# Fitting a nanobody to the strands of a cupin domain

The surface this nanobody covers is mostly β-strand, with a few loops around its border. It belongs to a bacterial cupin domain-containing protein, and it mixes hydrophobic side chains, acidic side chains and exposed backbone. All structures and effects described here come from a prediction model rather than measurement, and real binding may differ.

Target sequence: MTGAIVEFKPGARTAWHSHPLGQTLIVTEGVGWTQVEGEPIVEFQAGDILLCPADKKHWHGATPTQGMTHVAVQEALDGKNVTWMEKVTDAQYLIGPPNG

Starting nanobody, 126 residues, numbered sequentially rather than by an antibody scheme: QVQLVESGGGLVQAGGSLRLSCAVSGRSIITDIMGWFRQAPGKEREFVATIAVLFGDTLYADSVKGRFTISRDTAKNMVFLQMNSLKIEDTALYYCAVARYFIRGRPLTESTVLYWGQGTQVTVSS

Predicted complex (target, then binder):
């Protein structure tokens, strides 16, 4: 099990990616967005916990207006912990979470 | 292969208590978001309770708050639902679940569930 603190400035996000054993994000500051491919964007904030499922293509980051910090916790499988894919475009990102 | 197996359901009189158990195999729950849902006859499956296992933060549906308690035992890789002061409207098939998100103040939704158990029946009689 390994961990890191990751900070995102407003508008910043990861590329699309997956984890072989999944990843847990513990949000410590700010407001962010996450999305599994083919699903709606979900908004989260400090105090929230996210389980990024194993082998699902997803991304996460801050919102356009607020930064976000999280602790990432994951296990490596045979030394592998992430597969990076394409960048999340502005068009994809700025869809934002659905208004309910 | 991840499996969730519920147990502890049964027939109980109103005002009584039951404790449901969920045994998880194929993954550790230590960083998981675990929850309970229920489905009464003719109704949609609804959220009951959730626990973010790592720190023990919980959230309950308003209809069960104060009567039900979710807990975990990480050494046994199990989650529990203690149900007290049971009412006829608590009659349902109860499902254990692993979810993607613990968001403060928001119930889990079915769309965020990764793994479901098969359910255990709770029947409350007058």

At the outset, the binder's CDR3 runs alongside the target's G47–L51 strand. Binder residues R100 and F102 hydrogen-bond backbone to backbone with the target's L51 and I49, respectively. From CDR1, T31 and I33 meet the target's T24 and I49, while F55 in CDR2 rests on the target's I26.

Every substitution is in the binder, and each design is built from and compared with the incumbent, the best design so far.

## Design 1: D32S and F102L

The model suggests that D32S with F102L leaves affinity lower than before. In the incumbent, D32 of CDR1 only grazes the target's L51, while F102 pairs with the backbone of the target's I49. The variant cannot be placed reliably. Leucine could make the same backbone bond, so the lost ring or the lost aspartate may be responsible.

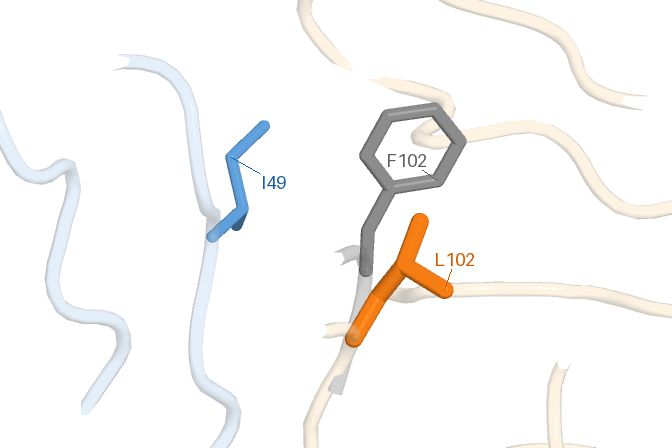
F102L beside the target's I49, laid onto the earlier pose, with the old side chain gray, the new one orange and target residues blue. These views use one predicted model apiece and draw its polar contacts as dashes; only those that persist from model to model count as bonds in the text.

## Design 2: Y101Q

Y101Q yields a binder predicted to grip the target less firmly. In CDR3, the tyrosine lies against the target's T34, V42 and L50, and with glutamine no trustworthy pose emerges. A flexible, polar amide is probably a poor replacement for a broad ring on this largely hydrophobic patch.

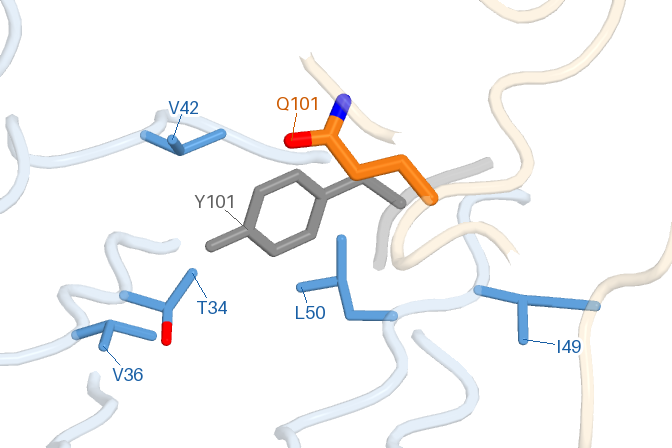
Y101Q with target residues T34, V36, V42, I49 and L50.

## Design 3: I30S

Modeling suggests that, upon I30S, the binder gains affinity. The CDR1 isoleucine only brushes the target's M1, and serine has no lasting contact, so the contacts do not explain the gain. A small polar residue may simply suit this peripheral spot. The design becomes the incumbent.

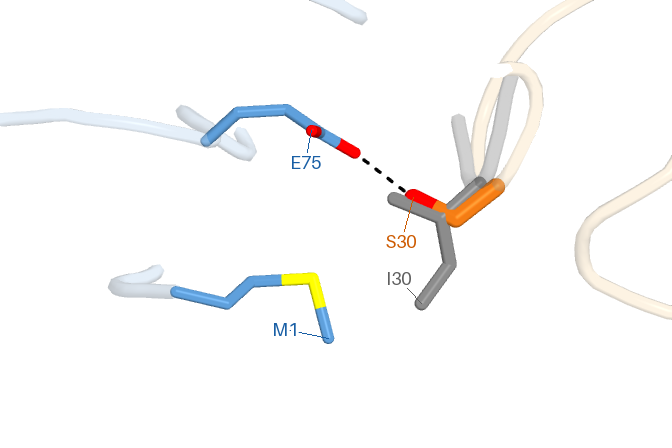
I30S near the target's M1 and E75.

## Design 4: S28H, D32F, I33L and I103H

Once S28H, D32F, I33L and I103H are introduced, the predicted interaction weakens. Binder residues S28 and D32 make little or no contact beforehand, but I33 sits against the target's I49, and I103 against its D48. The model is unsure how the variant docks. Added bulk in CDR1 or altered packing could be the cause, and no substitution can be singled out.

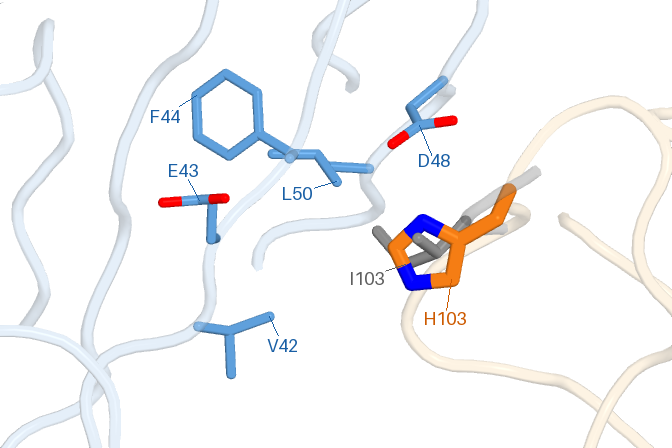
I103H with target residues V42, E43, F44, D48 and L50.

## Design 5: R100N and L114V

The model suggests that R100N with L114V leaves affinity far lower. Besides its backbone bond, R100 forms a salt bridge with the target's E39 and leans on its P53. The binder's L114, also in CDR3, covers the target's L51 and P53. Asparagine lacks arginine's charge and valine lacks leucine's reach, and either loss might explain why no dependable pose remains.

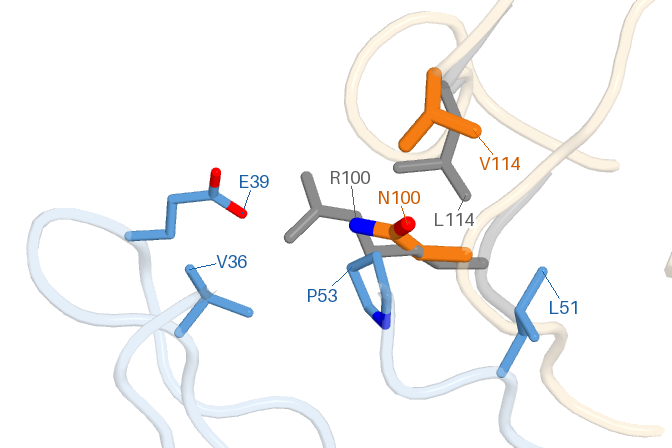
R100N and L114V laid onto the earlier pose, with the target's V36, E39, L51 and P53.

## Design 6: S28T, A52V, F102Y and I103R

Together, S28T, A52V, F102Y and I103R yield a binder expected to grip more firmly. R103 replaces simple packing on the target's D48 with a salt bridge, and adds a hydrogen bond to the target's E43 backbone. Y102 keeps the backbone bond to the target's I49 and now packs against that residue too, as does V52 in CDR2, where alanine hardly reached. T28 just skims the target's E75.

Some packing is lost: binder residues L54, R100 and Y101 ease away from the target's I26, P53 and T34, respectively. Better charge pairing and fuller cover of I49 plausibly outweigh this, though the credit cannot be divided. All four substitutions carry forward.

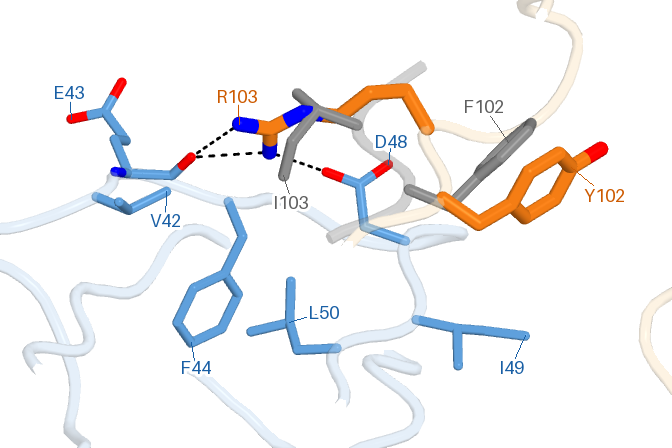
I103R and F102Y with target residues V42, E43, F44, D48, I49 and L50.

## Design 7: S30F and L54S

Modeling suggests that, upon S30F and L54S, the binder loses much of its affinity. S30 and the CDR2 residue L54 make only glancing contact, with the target's M1 and I26 respectively, and the variant has no convincing pose. Such light contacts explain little. A large hydrophobe may be unwelcome at position 30, or L54 may help shape its loop.

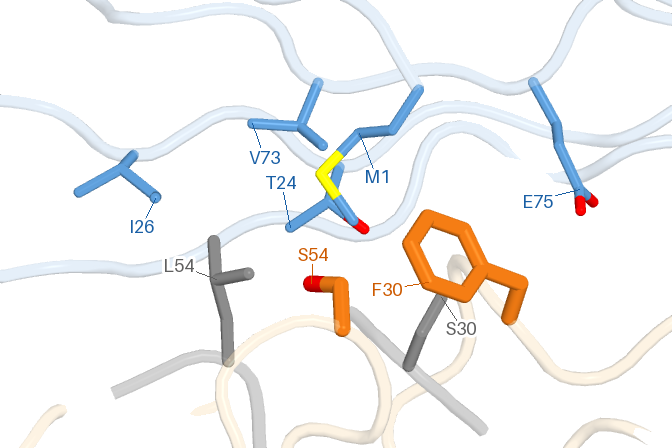
S30F and L54S with target residues M1, T24, I26, V73 and E75.

## Design 8: V52R

Once V52R is introduced, the computed interaction weakens sharply. Valine fits against the target's I49, whereas the arginine variant cannot be docked with confidence. A long, charged side chain probably crowds a hydrophobic spot that accommodates alanine or valine.

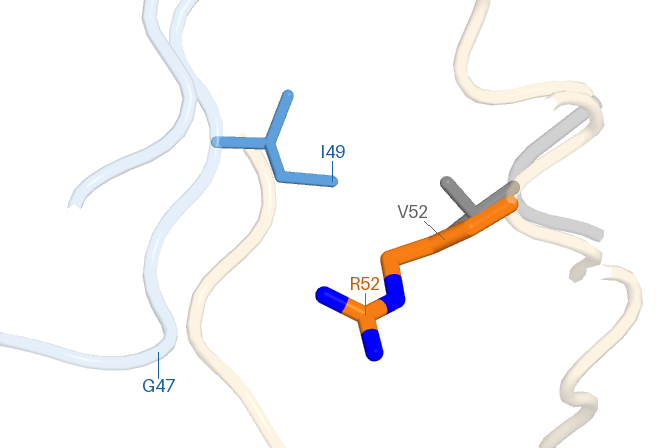
V52R beside the target's G47 and I49.

## Design 9: L54I and Y102N

The model suggests that L54I with Y102N leaves affinity much lower, and it offers no reliable pose. L54 has only a faint contact with the target's I26, but Y102 both bonds to and packs on the target's I49. Asparagine offers far less nonpolar surface than a ring, making it the likelier cause, although branching at position 54 could also matter.

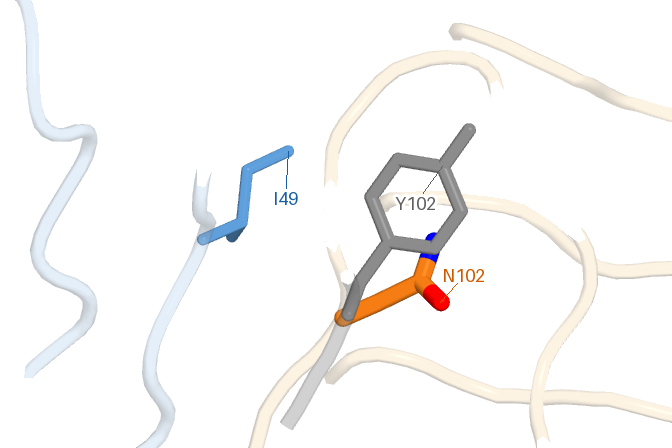
Y102N beside the target's I49.

## Design 10: R27V and R104Y

R27V with R104Y yields a binder predicted to grip far less firmly. In CDR1, R27 brushes the target's L51. In CDR3, R104 lies on the target's G47 and makes a backbone hydrogen bond with its D48. The variant's placement is uncertain. Losing two positive charges near an acidic surface may hurt, but their roles are not separated here.

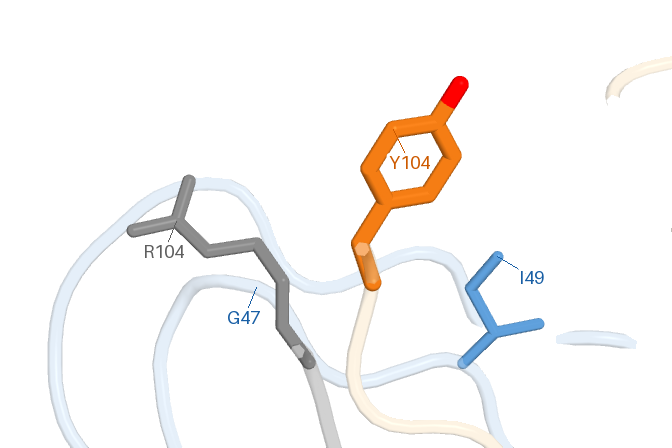
R104Y near the target's G47 and I49.

## Design 11: R104F

Modeling suggests that, upon R104F, the binder loses affinity. Phenylalanine trades arginine's contacts for a backbone-to-backbone bond with the target's G47. The binder's Y101 leaves the target's V42 to bond with and pack on D48, and R103 loses its bond to the target's E43. The binder's T31 swaps packing on the target's T24 for a backbone bond. The new bonds apparently do not make up for losing the arginine and unsettling its neighbors.

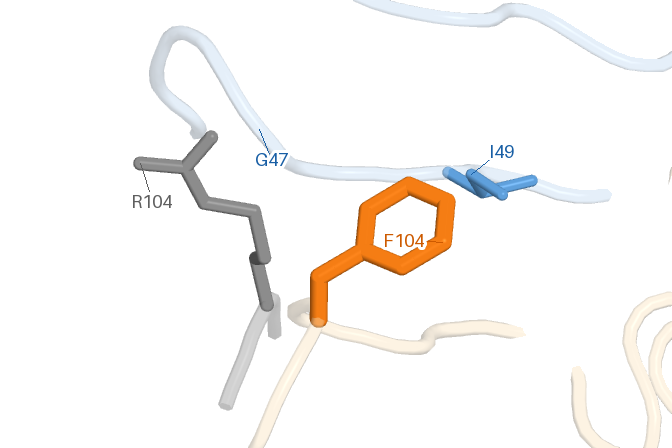
R104F near the target's G47 and I49.

## Design 12: R103G

Once R103G is introduced, the predicted interaction weakens greatly, and no credible pose is found. Glycine has no side chain to reach the target's D48 or E43 backbone, and it makes the loop more flexible. Either effect could matter, so this supports arginine here without isolating the value of its charge.

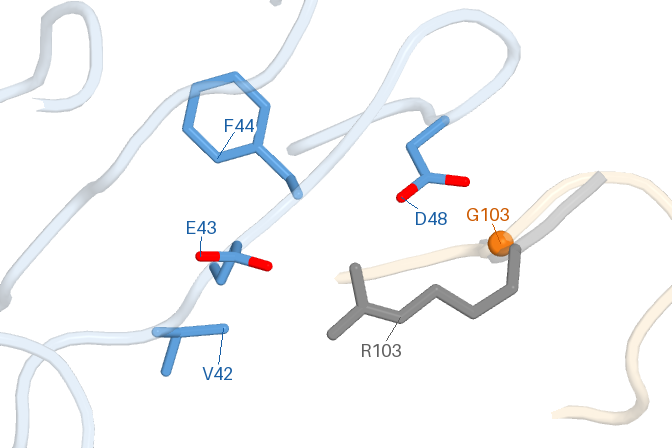
R103G with target residues V42, E43, F44 and D48.

## Design 13: T28L, D32A, A99G and Y101R

The model suggests that T28L, D32A, A99G and Y101R leave affinity about where it was. The pose shifts. L28 now packs on the target's E75, A32 loses a faint touch on the target's L51, and G99 in CDR3 keeps one. R101 retains the target's L50, presumably through its aliphatic stem, but gives up V42.

Binder residues S30, F55 and R103 gain contacts with the target's E75, I49 and Q45, respectively, while R103 releases the target's E43 and R104 releases G47 and D48. Gains and losses seem to cancel, and the incumbent stays.

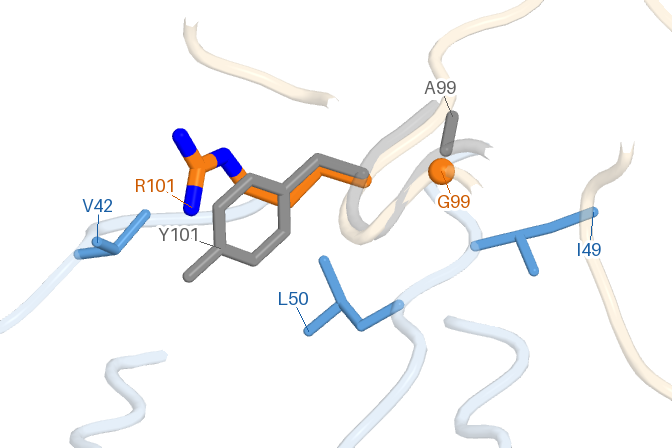
Y101R and A99G with target residues V42, I49 and L50.

## Design 14: T28K and Y101I

T28K with Y101I yields a binder expected to grip less firmly. K28 loses threonine's light touch on the target's E75 and forms no salt bridge in return. I101 still packs on the target's V42 and L50, and the binder's R103 adds packing on D48. With so little lost, the contacts leave the decline unexplained.

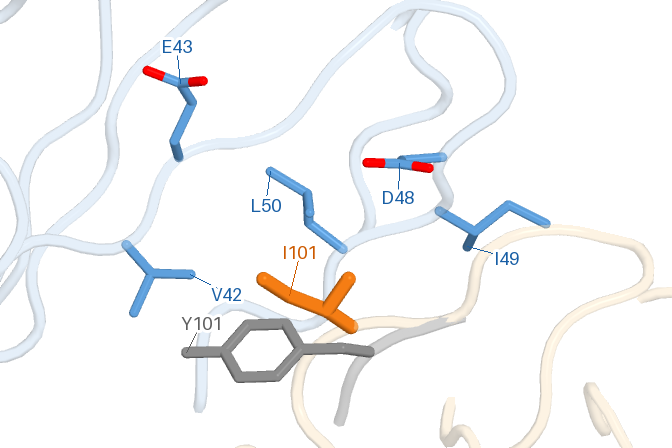
Y101I with target residues V42, E43, D48, I49 and L50.

## Design 15: I33P and D57I

Modeling suggests that, upon I33P and D57I, the binder gains affinity. Proline packs on the target's I49 as isoleucine did, and neither residue at CDR2 position 57 makes a steady contact. The reason is therefore unclear: proline might stiffen CDR1, or removing a negative charge might ease the approach to an acidic surface. This is the new incumbent.

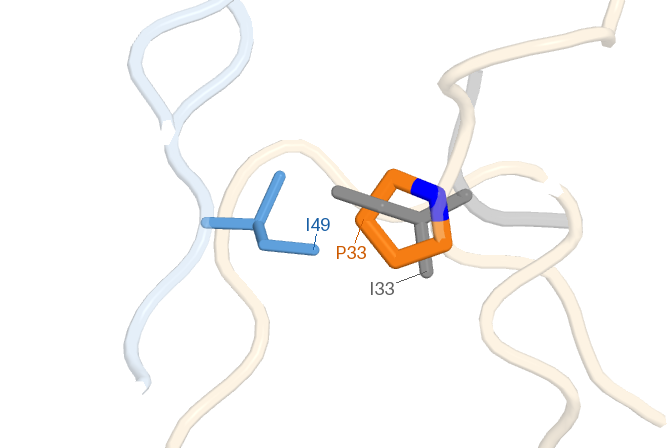
I33P beside the target's I49.

## Design 16: T28S, P33I and F55L

Once T28S, P33I and F55L are introduced, the predicted interaction strengthens. The first two restore starting residues, with S28 grazing the target's E75 and I33 covering its I49. L55 takes over phenylalanine's packing on the target's I26. The binder's T31 exchanges packing on the target's T24 for a backbone bond, and R27 loses its packing on the target's L51. These modest shifts do not reveal which substitution helps. All three are kept.

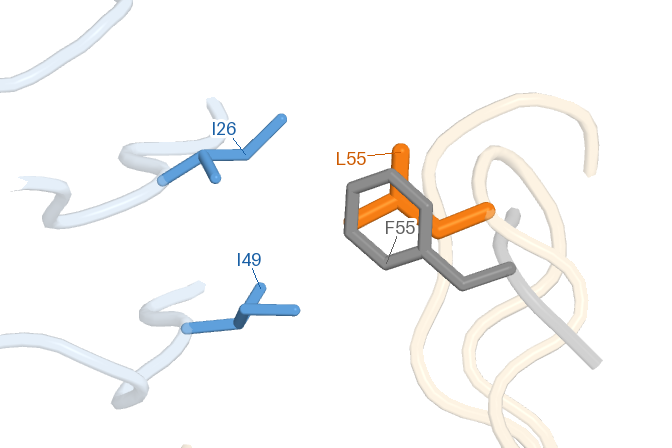
F55L with the target's I26 and I49.

## The best design

Design 16 is the best overall, with a confidently modeled interface and predicted binding far better than at the start. Its net substitutions are I30S, A52V, F55L, D57I, F102Y and I103R.

Final sequence: QVQLVESGGGLVQAGGSLRLSCAVSGRSISTDIMGWFRQAPGKEREFVATIVVLLGITLYADSVKGRFTISRDTAKNMVFLQMNSLKIEDTALYYCAVARYYRRGRPLTESTVLYWGQGTQVTVSS

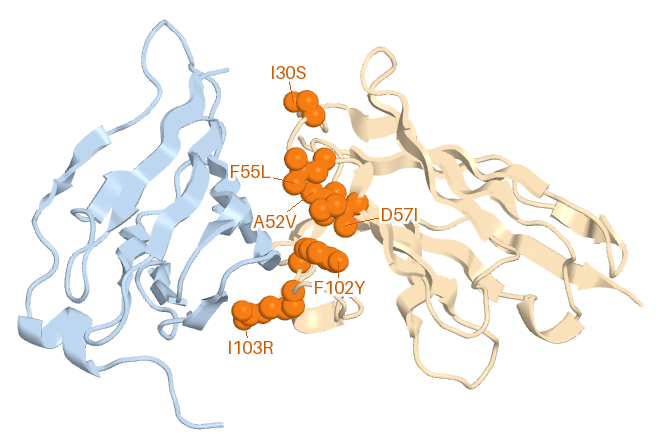
The final complex, with the target pale blue, the binder pale orange and side chains that differ from the start as orange spheres.

## What this target wants

The predictions favor a CDR3 that pairs with the target's backbone at I49 and L51 and carries arginines to match the surrounding surface. The binder's R100 meets the target's E39, R103 meets D48 and the E43 backbone, and R104 lies over G47. The support is most direct at 103 and 104, where single replacements lower predicted affinity.

They also favor hydrophobic cover. The target's I49 takes isoleucine or proline at binder position 33, a compact residue such as valine at 52, and a ring at 102. Tyrosine at 101 suits the target's V42 and L50, although arginine is tolerated alongside other changes in a shifted pose. Leucines at 55 and 114 cover the target's I26 and its L51 and P53, respectively, while the binder's T31 hydrogen-bonds to T24.

At the rim, the model prefers serine to isoleucine at binder position 30. It disfavors arginine at 52, glutamine at 101, glycine at 103 and phenylalanine at 104. Replacing R100, L54 or the ring at 102 also looks risky, though that evidence comes only from combined substitutions.